# Editing a minibinder against prefoldin subunit 2

The target is prefoldin subunit 2 from Fungi incertae sedis.

Target sequence: MSSSSGSTSKAAAASSARPSDQELTQTYNTMKSELSQLAQKIGELETEADEHTLVIDTLTPLDPDRKCFRLVGGVLVERTVKEVLPALKTNQEGIKTVTLQLVQKYKSKEDEFNAFQRKYNIQVRQ

Starting binder: GETPAEIVQRPFRRQIEGRARRKREIAEAEREAETSSVGLFRLPLLRQIEAVFEGMPRVLLPPQ

This is the structural model for those sequences.
Amino acid sequence: MSSSSGSTSKAAAASSARPSDQELTQTYNTMKSELSQLAQKIGELETEADEHTLVIDTLTPLDPDRKCFRLVGGVLVERTVKEVLPALKTNQEGIKTVTLQLVQKYKSKEDEFNAFQRKYNIQVRQ
Amino acid sequence: GETPAEIVQRPFRRQIEGRARRKREIAEAEREAETSSVGLFRLPLLRQIEAVFEGMPRVLLPPQ
């Protein structure tokens, strides 16, 4: 008999009643999707940082007054190598900083995901 | 080998394509956020990343 609904409600709050299999599957897939999206963006950012390293290493030994162009708002603006190198280095630092922030977020989310799986004894297909 | 201009041109092209891709991803996530929690996770993530690339120089080196 379900006459103990009020007690069940209190017991559920106190005992953290187990979600349905459908709810567990949805939460599992959501967390896995979030981890996958973070991993993808971390990889993309690492590639961008590597490309900055390639450009910086290529420009560094050149004549500092050698002409180059910077694309600003769809317009190529004439610059020199010595003018663009500091901006490239600053941008690379920004990319590396956000990458580290996302790596920390990934690790935190991964711990949360593992705790979720452990709490509900979830078995996953390999 | 490969000249400095050739080496720099590949990242330049890729950065232009990457900018377009990021803008499309944000527009997509904005639509998703209207109807699902997937977009609510993706949108702030993509905006955080785009803020890093906004104003970033894209450098082209003419051949000698």

All structures and binding outcomes here are computed predictions, and none has been measured.

## Round 1: I7V and E25Q

If I introduce I7V and E25Q into the starting design, does binding go down?

Prediction: Yes, it drops sharply. Both edits lie in the binder's first helix. Val7 still rests against the target's Leu54 and Thr58, as Ile7 does, but neutral Gln25 loses the salt bridge from Glu25 to target Lys41. This round cannot separate the two effects, and the starting design remains the current lead.

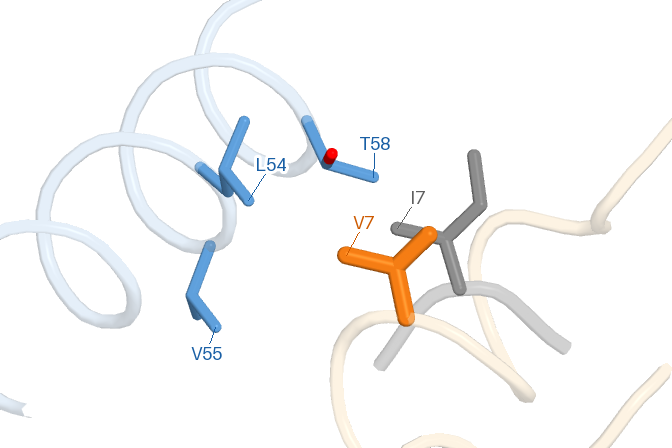
I7V near target Leu54, Val55 and Thr58, with the old side chain gray, the new one orange and target residues blue. Each close-up shows one of several predicted models, with close polar atoms joined by dashes; the text goes by what most predictions agree on, which may be fewer bonds.

## Round 2: P63S

Good or bad for binding: P63S?

Prediction: Bad. In the binder's tail, proline and serine both only graze target Arg66, but neighboring binder Gln64 loses its contact with that arginine. Proline restricts the backbone, so it may help hold the tail in place.

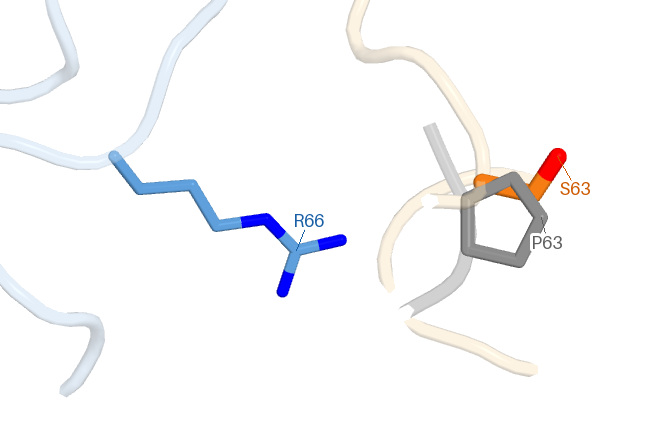
P63S beside target Arg66.

## Round 3: R22Q

Would dropping R22Q from the panel mean missing a better binder?

Prediction: No, binding declines steeply. Arg22, in the binder's first helix, only brushes target Glu48, and Gln22 makes no lasting contact. So small a change hardly explains the result, though losing a positive charge near an acidic patch may contribute.

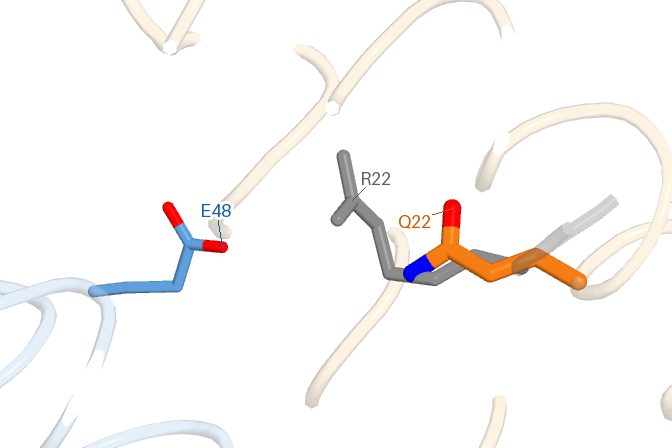
R22Q near target Glu48.

## Round 4: V59S

Can the V59S variant out-bind the current lead?

Prediction: No, it falls far short. Val59, on the binder's strand, fits among target Cys68, Val84 and Leu88. The serine variant cannot be placed reliably on the target, so its contacts are unknown. A small polar side chain probably suits this hydrophobic pocket poorly.

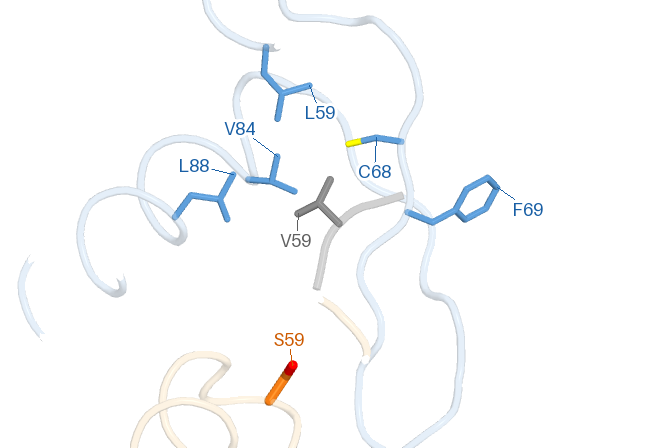
V59S, laid onto the earlier design's pose, with target Leu59, Cys68, Phe69, Val84 and Leu88.

## Round 5: P4S

Is P4S expected to enhance or reduce affinity?

Prediction: It is expected to reduce it. Pro4 begins the binder's first helix and leans on target Leu62. Ser4 gives up that contact and just skims target Thr58, suggesting that proline's nonpolar ring helps seat this end of the helix.

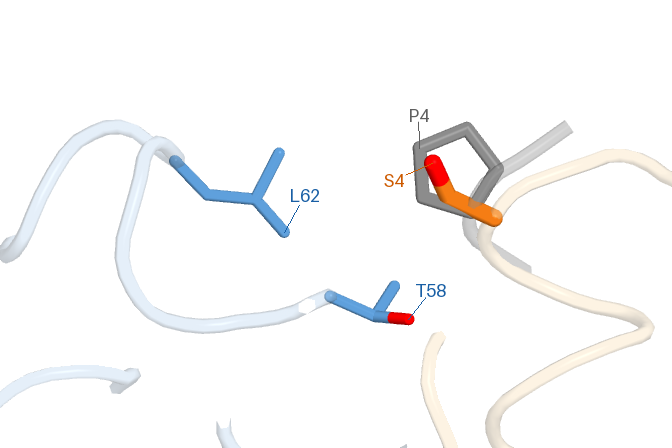
P4S with target Thr58 and Leu62.

## Round 6: I7V

Does I7V alone make the binder–target association less stable?

Prediction: No, stability is about the same. Valine, though smaller, keeps isoleucine's contacts with target Leu54 and Thr58. This points to E25Q, and its lost salt bridge, as the likely cause of the drop in round 1. The current lead keeps Ile7.

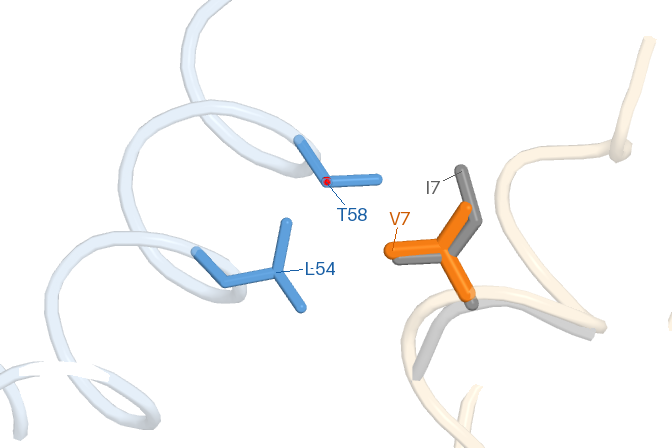
I7V against target Leu54 and Thr58.

## Round 7: V59M

If I introduce V59M, does binding go down?

Prediction: Yes, it drops a long way. Binder Val59 sits snugly against target Cys68, Val84 and Leu88, whereas methionine makes only glancing contact with Phe69, Val84 and Leu88. Being hydrophobic is apparently not enough: the pocket may need a compact, branched shape.

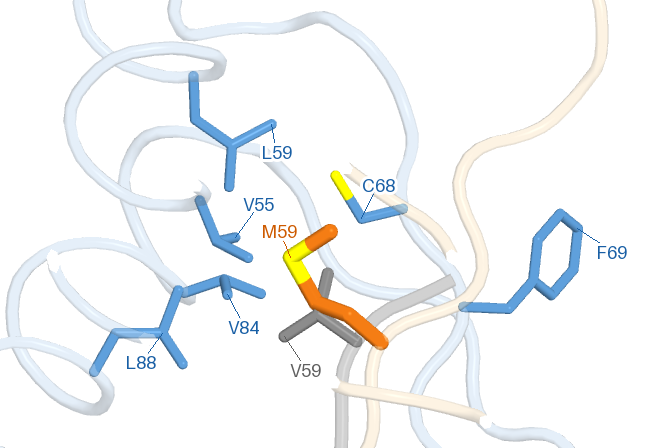
V59M among target Val55, Leu59, Cys68, Phe69, Val84 and Leu88.

## Round 8: R14Q and L61I

Good or bad for binding: R14Q with L61I?

Prediction: Very bad. In the binder's first helix, Gln14 loses the salt bridge from Arg14 to target Glu51. Just past the strand, Ile61 keeps leucine's contact with target Leu59 but trades Leu62 and Arg66 for Cys68. Either edit could be responsible, and neither is kept.

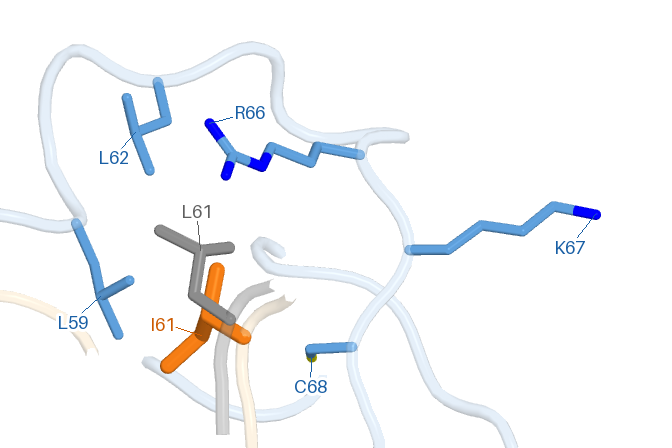
L61I with target Leu59, Leu62, Arg66, Lys67 and Cys68.

## Round 9: G55N and V59I

Would skipping G55N with V59I mean missing a better binder?

Prediction: Yes, the pair binds better. In the loop before the binder's strand, Gly55 hardly reaches target Arg70, while Asn55 forms a backbone hydrogen bond to it. Binder Ile59 keeps valine's contacts with target Cys68, Val84 and Leu88 and adds Arg70.

Unlike serine or methionine, isoleucine shares valine's branching next to the backbone, which plausibly preserves the fit. Neither edit can take the credit alone, and both enter the current lead.

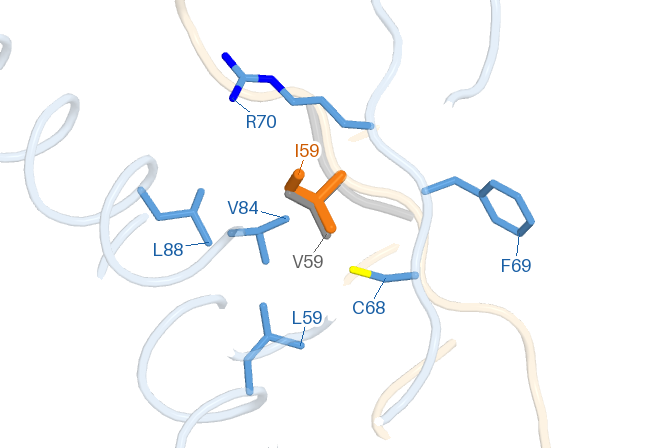
V59I among target Leu59, Cys68, Phe69, Arg70, Val84 and Leu88.

## Round 10: V8S

Can the V8S variant out-bind the current lead?

Prediction: No, it falls far short. Binder Val8 lightly touches target Val55, Thr58 and Leu59, and serine loses these contacts. Along the same helix, Pro4, Ile7 and Ile16 come away from target Leu62, Leu54 and Leu71, respectively. Valine may therefore help position the whole helix.

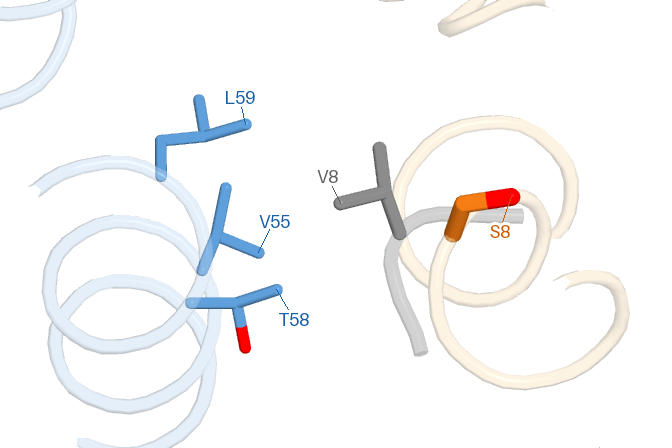
V8S near target Val55, Thr58 and Leu59.

## Round 11: R14I and I16V

Are R14I and I16V together expected to enhance or reduce affinity?

Prediction: They are expected to reduce it greatly. In the current lead, Arg14 forms salt bridges with target Glu48 and Glu51, which isoleucine cannot do. Shortening binder Ile16 to valine also removes its contact with target Leu71. Both variants lacking Arg14 fare badly, hinting that its charge matters, but each carries a second edit.

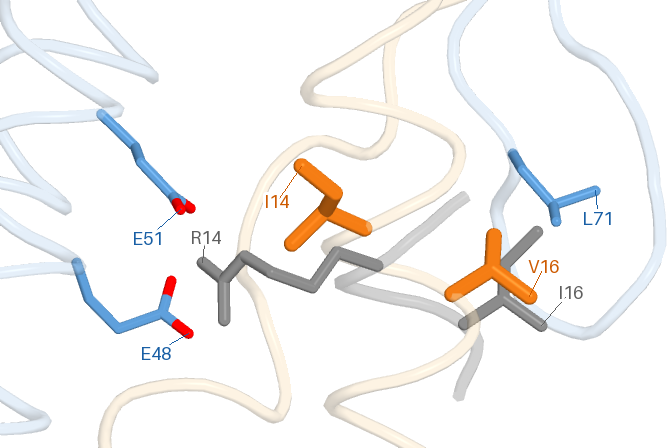
R14I and I16V with target Glu48, Glu51 and Leu71.

## Round 12: R58I

Does R58I make the association less stable?

Prediction: No, it becomes more stable. On the binder's strand, both arginine and isoleucine lie against target Leu71 and pair with its backbone. Elsewhere, binder Val52 gains a backbone hydrogen bond to target Asn91, while binder Phe12 leaves Leu71.

The contacts do not clearly explain the gain, but isoleucine favors strands and may be a better neighbor for leucine than a charged side chain is. R58I joins the current lead.

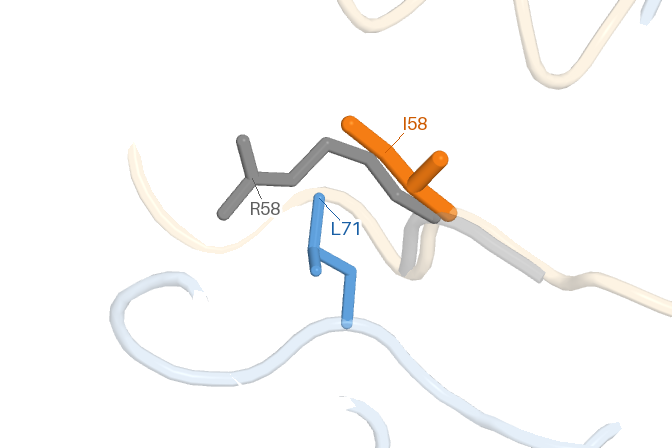
R58I against target Leu71.

## Round 13: P11F

If I introduce P11F, does binding go down?

Prediction: No, it holds steady. Pro11, in the binder's first helix, meets target Glu51 and Val55, and the larger phenylalanine also reaches His52 and Leu88. However, binder Phe12 and Ile16 lose hold of target Leu76 and Leu71, so gains and losses may cancel. The edit is not kept.

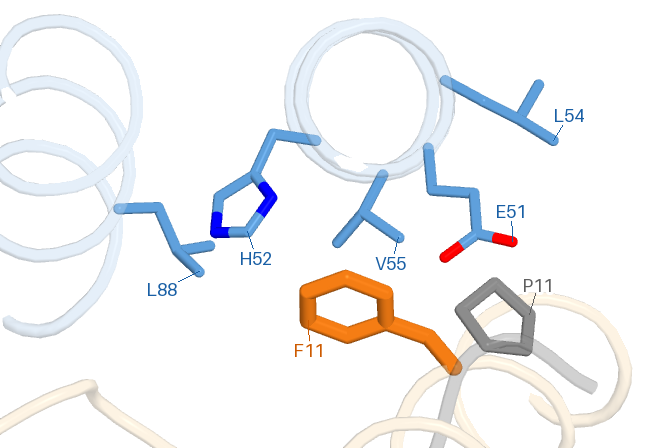
P11F among target Glu51, His52, Leu54, Val55 and Leu88.

## Round 14: Q9E and P11F

Good or bad for binding: Q9E with P11F?

Prediction: Neither. Phe11 makes the same trade as before, and binder position 9 stays clear of the target as either glutamine or glutamate. The added charge seems to matter little, and the current lead stands.

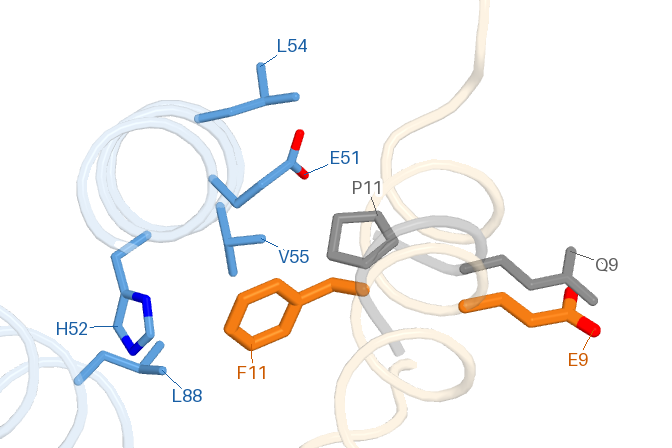
P11F and Q9E, with target Glu51, His52, Leu54, Val55 and Leu88.

## Round 15: M56S

Would leaving out M56S mean missing a better binder?

Prediction: No, it binds about the same. Met56, in the loop before the binder's strand, lies against target His52 and Asn91, while serine only brushes Arg70 and Asn91. A new salt bridge between binder Arg22 and target Glu48 might compensate. Met56 stays, though its bulk appears dispensable.

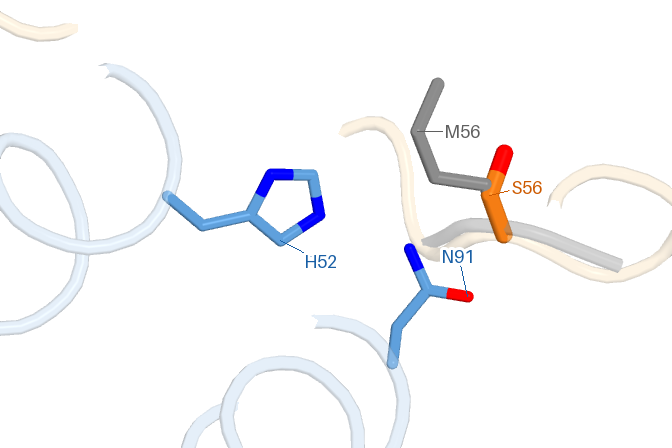
M56S near target His52 and Asn91.

## Round 16: L60I

Can the L60I variant out-bind the current lead?

Prediction: No, it falls far short. Both side chains leave the binder's strand paired with the backbone of target Phe69, so that bond does not explain the drop. Binder Phe12 and Ile16 lose target Leu76 and Leu71, but they also do so with P11F, at no net cost. The cause remains unclear.

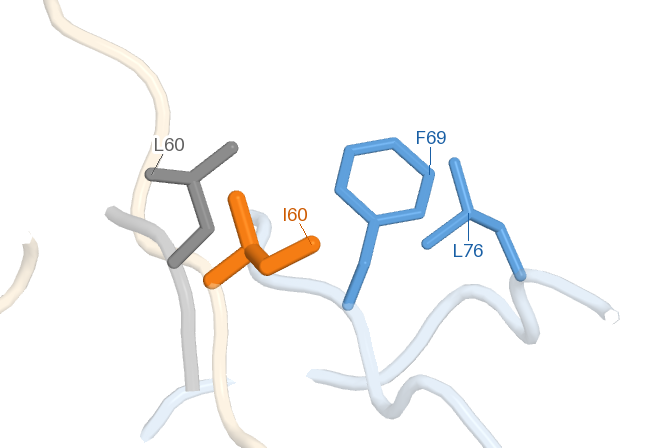
L60I beside target Phe69 and Leu76.

## Round 17: T3S

Is T3S expected to enhance or reduce affinity?

Prediction: It is expected to do neither. Binder position 3 precedes the first helix and makes no lasting target contact as threonine or serine, so losing a methyl group probably matters little. Thr3 stays.

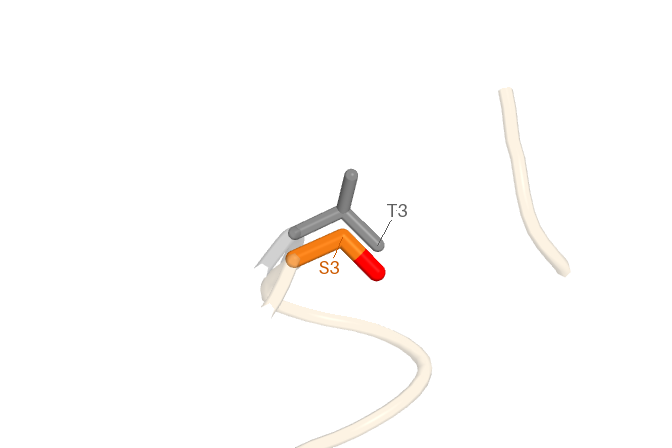
T3S, with no target residue close enough to be drawn.

## Round 18: P11F and A20E

Do P11F and A20E make the association less stable?

Prediction: No, stability is about the same. Phe11 again adds target His52 and Leu88 while its binder neighbors lose contacts. Position 20, in the same helix, does not engage the target as alanine or glutamate. Neither edit is carried forward.

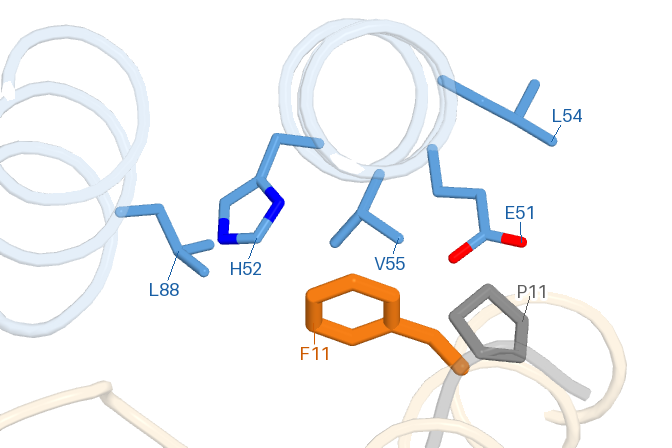
P11F with target Glu51, His52, Leu54, Val55 and Leu88.

## What this target wants from a binder

The best design is the one from round 12, carrying G55N, R58I and V59I. It has a confidently modelled interface and is predicted to bind better than the starting design.

Final binder: GETPAEIVQRPFRRQIEGRARRKREIAEAEREAETSSVGLFRLPLLRQIEAVFENMPIILLPPQ

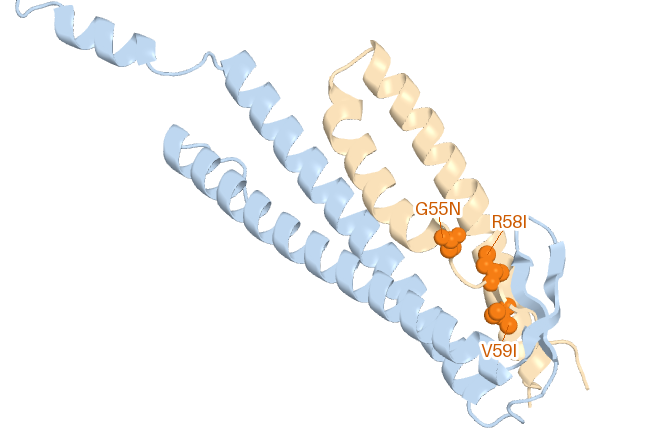
The final complex, with the target pale blue, the binder pale orange and the side chains that differ from the start as orange spheres.

The predictions favor a binder strand that pairs with the backbone of target Phe69 and Leu71. They prefer isoleucine over arginine at binder position 58, and leucine over isoleucine at 60. Position 59 suits valine or isoleucine, filling the pocket formed by target Cys68, Val84 and Leu88. Ile59 is favored together with Asn55, both contacting target Arg70.

On the binder's first helix, the predictions favor nonpolar side chains at positions 4, 7 and 8, facing target Leu54, Thr58 and Leu62. They also favor Glu25 opposite target Lys41, Arg22 and, less certainly, Arg14 opposite target Glu51.

The binder's second helix lays Phe41, Leu45, Ile49, Val52 and Phe53 along a largely hydrophobic surface that includes target Leu38, Leu45, Ile95, Val98 and Leu102. No round edits these positions, so only the modelled contacts support their role.

The predictions argue against serine at binder positions 4, 8, 59 and 63, methionine at 59, and neutralizing the first helix's target-facing charges. The substitutions tried at 3, 9, 11, 20 and 56 make little predicted difference, even when a larger side chain reaches more of the target.